Single substitutions in a minibinder against a nuclear transport factor 2 family protein

The target was a nuclear transport factor 2 family protein from a Euryarchaeota archaeon: MGSTGGSAPLRAEEVVRRFYDFLARGRLVDALNLFTTDARLRDASGRESAGIRAITSSLLTYRVPQDIAVEEMEPEDGEIRATIRSPGGRSVGRFSVARGRIKSLRMERA

The starting design was an 86-residue minibinder: GITTYPNVTLERMGPNVIVAYIPTDINPLGYPEVDVERVLARAKPSVRRVVARLRAEGFRPKVAVRMEDEDGELMHLVVFRRPPAR

Co-folded model of the target and the binder:
Amino acid sequence: MGSTGGSAPLRAEEVVRRFYDFLARGRLVDALNLFTTDARLRDASGRESAGIRAITSSLLTYRVPQDIAVEEMEPEDGEIRATIRSPGGRSVGRFSVARGRIKSLRMERA
Amino acid sequence: GITTYPNVTLERMGPNVIVAYIPTDINPLGYPEVDVERVLARAKPSVRRVVARLRAEGFRPKVAVRMEDEDGELMHLVVFRRPPAR
């Protein structure tokens, strides 16, 4: 249990877990609210979305696979690497999290 | 592509998915989901005309969020979808 005296930010691992839980449940707006306003998202095709407006368009247009599950989550050089199983195969999400919010997410096929 | 109309910008995300960006003066807290029918019902006439055309093409509004984007612009972002053609 960390300090909670002023509403401590969520830990990076918890943010990542919530992100995929929201995606799995189709709660895309809740997933969106985990990002900072100036966040960056690189999807599996290599397309960059800079800023919350572009990220919102990416997330809310239903391009995210359904029935996903986090198989593994590991810290890696200041980021969190999550291995994700989905109907389209396995993929990796690399999250940079600060103060309980996602600053960047890079997706790639495993 | 992006198409700009008075008071609304459309971005086509695929053949059956369009995102509309509608300016607002309402300050959000976070990126709340909002009642999409209320957003569209209260929109300026120019926006309602664009929406009517999208509906005539088979698109239906599915979700709306209110946001302040990375440049400080306040907007409603509305996702429109239609069934694939056969």
């Amino acid at each position: 249990m960390g300090s909670t005296g002023g509403s401590a930010p969520l830990r990076a691992e918890e943010v990542v877990r919530r992100f995929y839980d929201f995606l799995a449940r189709g709660r895309l707006v809740d997933a969106l609210n985990l990002f900072t306003t100036d966040a960056r998202l690189r999807d599996a095709s290599g397309r960059e979305s800079a800023g919350i407006r572009a990220i919102t368009s990416s997330l809310l247009t239903y391009r995210v696979p359904q029935d996903i599950a986090v198989e593994e989550m590991e810290p890696e050089d200041g980021e969190i690497r999550a291995t994700i199983r989905s109907p389209g195969g396995r993929s990796v999400g690399r999250f940079s999290v600060a103060r309980g919010r996602i600053k960047s997410l890079r997706m790639e096929r495993a | 592509g992006i198409t700009t109309y008075p008071n609304v910008t459309l971005e086509r995300m695929g053949p059956n998915v369009i995102v509309a960006y509608i300016p607002t003066d309402i300050n959000p807290l976070g990126y709340p989901e909002v009642d999409v029918e209320r957003v569209l019902a209260r929109a300026k006439p120019s926006v309602r005309r664009v929406v009517a055309r999208l509906r005539a093409e088979g698109f239906r509004p599915k979700v709306a969020v209110r946001m302040e984007d990375e440049d400080g612009e306040l907007m409603h972002l509305v996702v429109f979808r239609r069934p694939p053609a056969r």

All structures and binding outcomes were computed rather than measured.

The site was largely helical, with nonpolar target residues V29, L32, I52 and L60 alongside N33, R53, T56, S57 and T61. The binder covered it with several strands, while loop residues Y31 and E70 reached target N33 and G51, respectively. Each step tested one substitution in the baseline, the best design up to that point.

Swapping D for G at binder position 69 gave a weaker predicted binder. D69, on the fourth strand, had formed a salt bridge with target R53, and the variant could not be placed reliably. Losing the charge or loosening the strand with glycine may have been responsible.

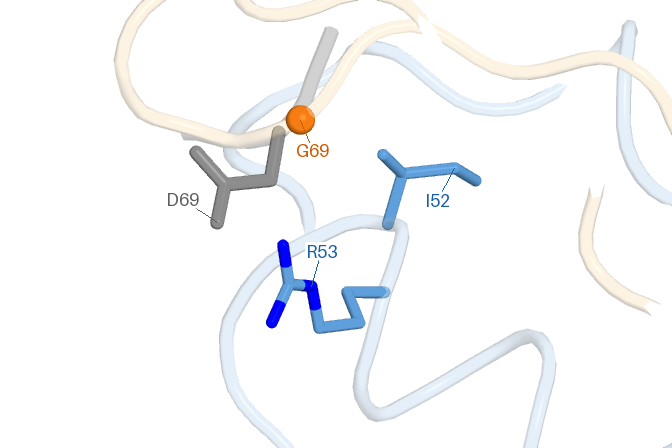
D to G at position 69, with the old side chain gray, the new residue orange, and target I52 and R53 blue. Each close-up shows one of several predicted models, with close polar atoms joined by dashes; only those that persist from model to model count as bonds in the text.

Relative to the baseline, E to R at position 68 greatly strengthened the predicted association and was carried forward. On the fourth strand, E68 had grazed target T37 and I52, and R68 grazed only I52, while binder Y31 lost its hydrogen bonds to target N33 and T37. These contacts did not explain the gain.

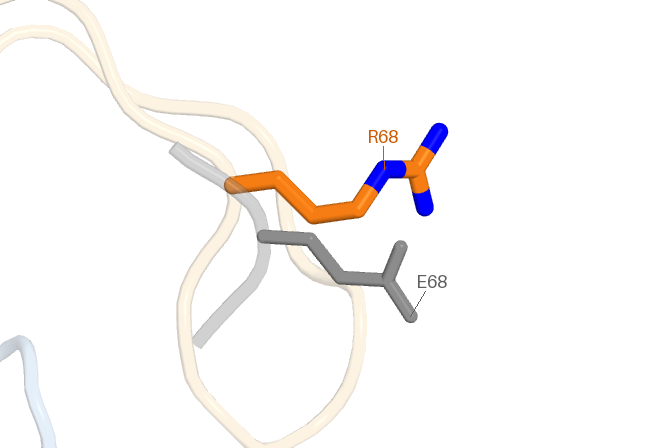
E to R at position 68, with no target residue near enough to draw.

With M changed to H at position 13, the binder was predicted to underperform the baseline. Both side chains lay against target S57 and T61 from the second strand. Histidine added a hydrogen bond to T61, and binder Y31 also gained hydrogen bonds, so extra polar contacts were no guarantee of improvement. Flexible, nonpolar methionine may simply have fitted better.

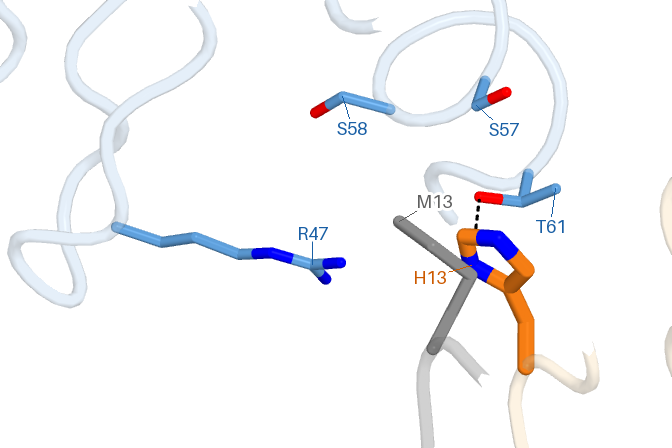
M to H at position 13, with target R47, S57, S58 and T61.

The predicted affinity of the variant with Y to G at position 31 sank far below the baseline. The tyrosine had rested against target L32, N33 and I52, and without it no dependable binding arrangement emerged. The loop probably needed a side chain to anchor it on this patch.

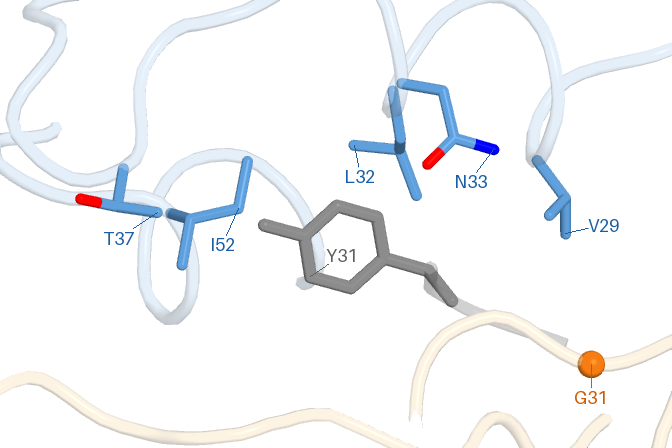
Y to G at position 31, overlaid on the earlier design's pose, with target V29, L32, N33, T37 and I52.

Changing Y to I at position 31 produced a stronger predicted binder, which became the baseline. Isoleucine kept the contact with target I52 and made a backbone hydrogen bond to N33, suggesting that a compact nonpolar group could replace the ring. Target R53 also switched its salt bridge from binder D69 to E11.

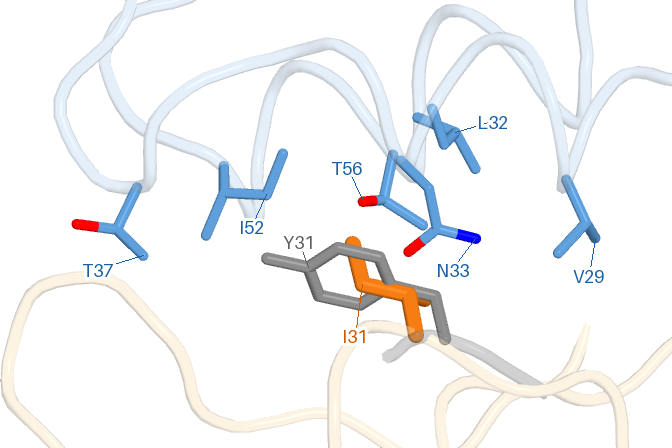
Y to I at position 31, with target V29, L32, N33, T37, I52 and T56.

Compared with that baseline, M to Y at position 67 greatly weakened the modelled association. M67, on the fourth strand, had nestled against target I52, R53 and T56, whereas the variant's placement was uncertain. A rigid ring was probably too bulky for a space that methionine could bend to fit.

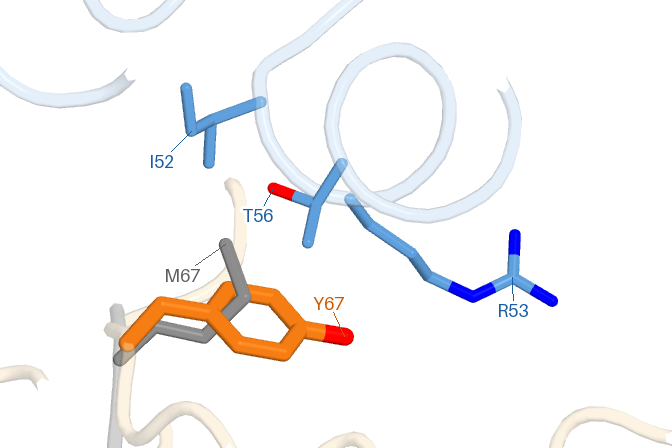
M to Y at position 67, with target I52, R53 and T56.

With M to F at position 75 in place, the binder was predicted to roughly match the baseline, and M75 stayed. Both residues leaned on target R53 from the fifth strand, which suggested more room for a ring here than at position 67.

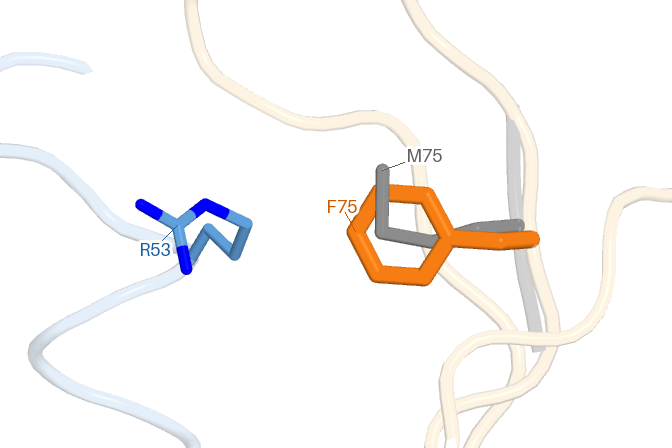
M to F at position 75, with target R53.

For I to L at position 31, computed affinity fell far below the baseline. Isoleucine had engaged target I52 and N33, but the leucine variant had no reliable placement. Because the two are nonpolar isomers, shape was the likely cause: isoleucine branches nearer the backbone. Such branching was not essential, however, since tyrosine had also supported a bound arrangement.

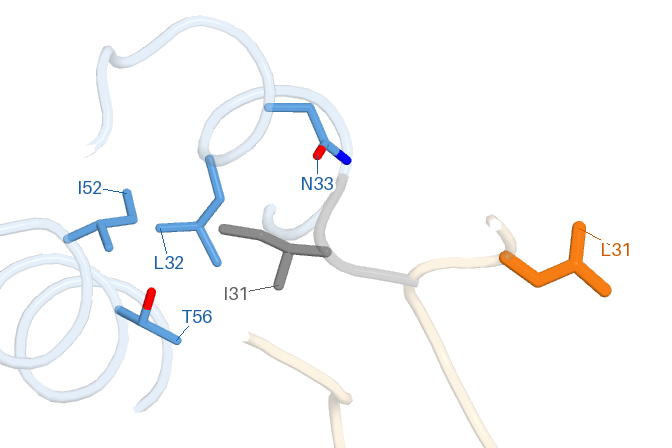
I to L at position 31, overlaid on the earlier design's pose, with target L32, N33, I52 and T56.

The substitution of P to E at position 32 yielded a stronger predicted binder and was kept. The loop proline had made no consistent target contact, and glutamate only brushed V29. Neighbouring binder I31, however, gained contacts with target V29 and L32, while binder E11 lost its salt bridge to target R53. Removing proline's constraint may have let the loop settle onto the nonpolar patch.

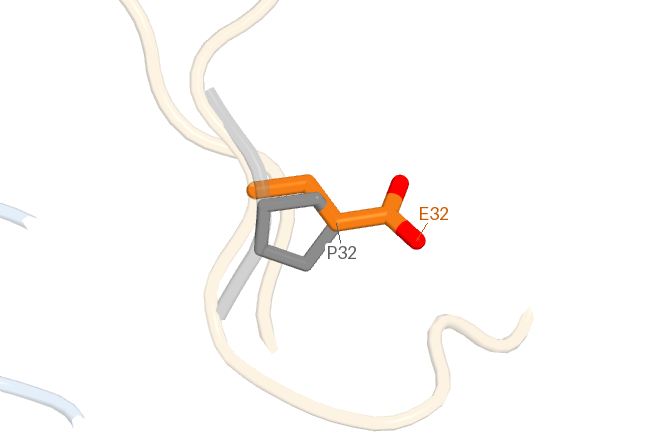
P to E at position 32, with no target residue near enough to draw.

Against the new baseline, R to V at position 81 left the predicted association about the same and was not adopted. From the fifth strand, R81 had touched target T61 and hydrogen-bonded to the backbone of L60 and T61. Valine made no lasting contact, so those bonds were either dispensable or offset by a new one between binder Y21 and target R53.

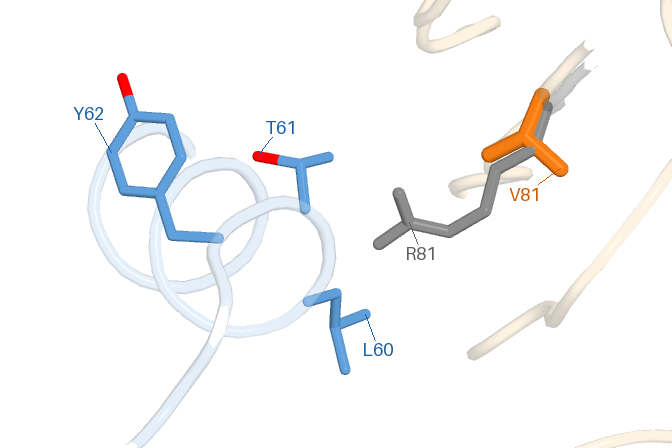
R to V at position 81, with target L60, T61 and Y62.

With Y changed to D at position 21, the binder was expected to bind about as well as the baseline, which was retained. This third-strand position traded packing against target R53 and a hydrogen bond to S57 for a salt bridge with R53, which binder E11 and L77 also now engaged. The gains and losses may have cancelled.

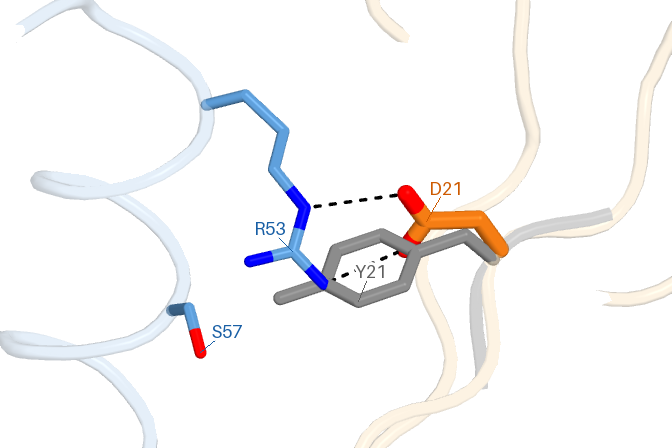
Y to D at position 21, with target R53 and S57.

Predicted affinity stayed about level for R to E at binder position 53, and the substitution was set aside. This residue, distinct from target R53, sat on the binder's second helix and made no persistent target contact with either charge.

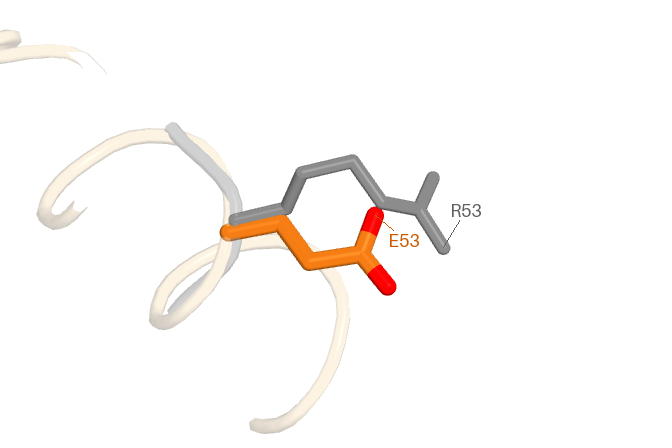
R to E at binder position 53, with no target residue near enough to draw.

Changing M to T at position 13 left modelled binding much like that of the baseline, so M13 remained. Threonine only skimmed target S57 and T61, while binder L77 gained contact with S57. Methionine's close packing thus seemed replaceable, and histidine's penalty more likely arose from its own polar ring.

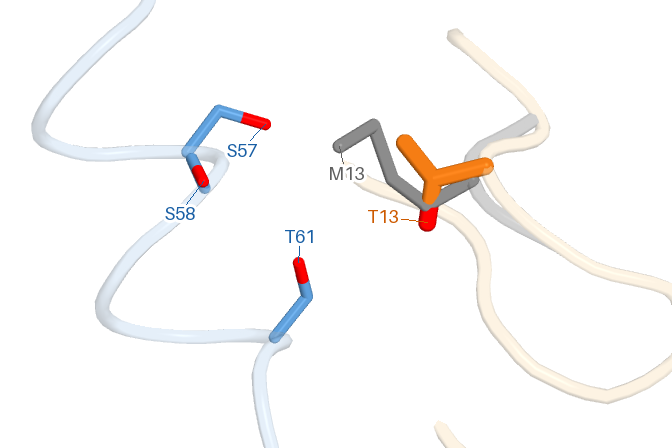
M to T at position 13, with target S57, S58 and T61.

Relative to the baseline, T to R at position 4 did not appreciably alter the predicted association and was not kept. Neither residue at this first-strand position engaged the target consistently.

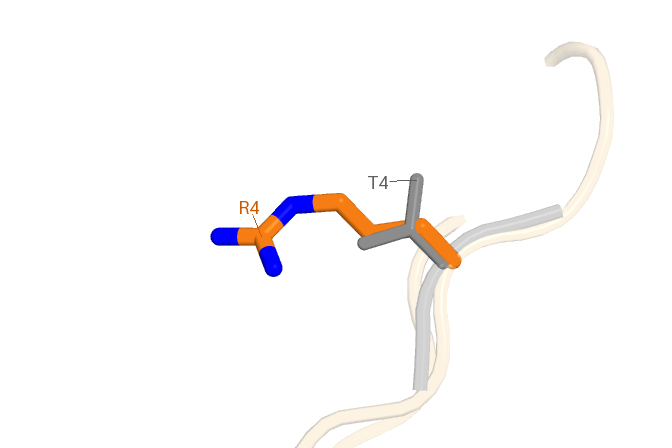
T to R at position 4, with no target residue near enough to draw.

With V to L at position 65, the binder was computed to be on a par with the baseline, and valine stayed. Leucine extended this fourth-strand contact from target L60 to V29 as well, but the added reach brought no evident benefit.

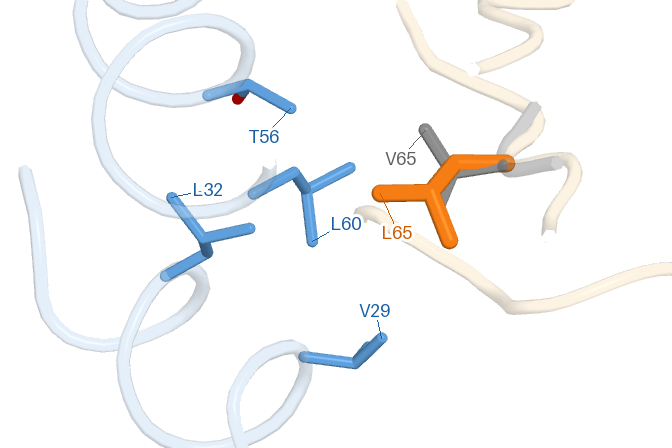
V to L at position 65, with target V29, L32, T56 and L60.

The expected affinity for E to A at position 70 remained close to the baseline, which again stood. E70 had lain against target G51 and hydrogen-bonded to the backbone of I52 and R53, whereas alanine touched D38. Binder I31 gained packing with target N33, and binder D69 lost its packing with target R53. The glutamate's hydrogen bonds appeared expendable.

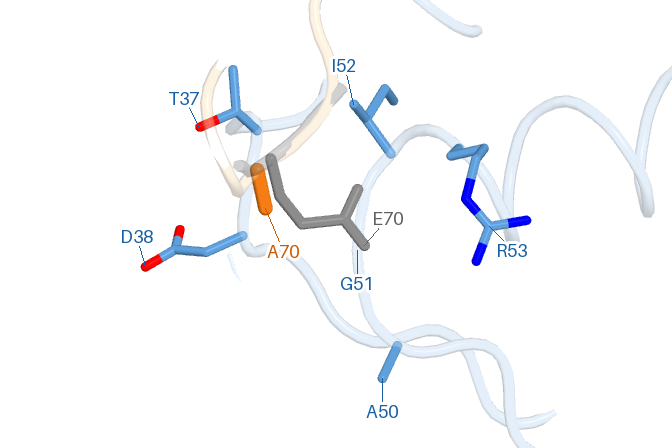
E to A at position 70, with target T37, D38, A50, G51, I52 and R53.

The best design combined E to R at position 68, Y to I at position 31 and P to E at position 32. It had a confidently modelled interface and was predicted to bind far better than the start: GITTYPNVTLERMGPNVIVAYIPTDINPLGIEEVDVERVLARAKPSVRRVVARLRAEGFRPKVAVRMRDEDGELMHLVVFRRPPAR

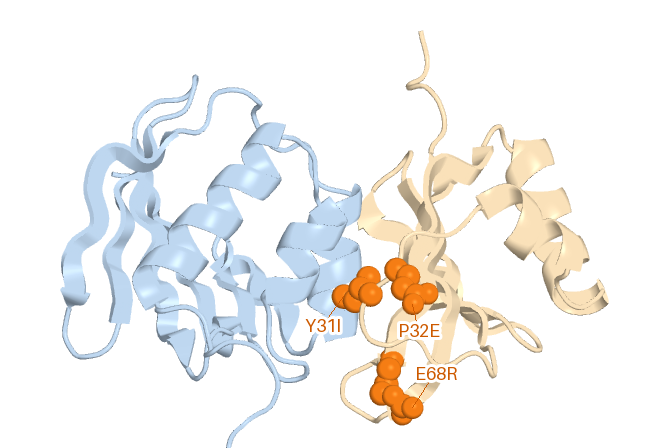
The final complex, with the target pale blue, the binder pale orange and side chains that differ from the start as orange spheres.

Overall, the predictions favored isoleucine at binder position 31 against target V29, L32 and I52, followed by glutamate rather than proline at 32. On the fourth strand they favored flexible methionine at 67 against target I52, R53 and T56, aspartate at 69 beside target R53, and, for unclear reasons, arginine at 68. Binder positions 21, 65, 70, 75 and 81 contacted the target but tolerated the alternatives tried. The predictions argued against glycine or leucine at 31, tyrosine at 67, glycine at 69 and histidine at 13.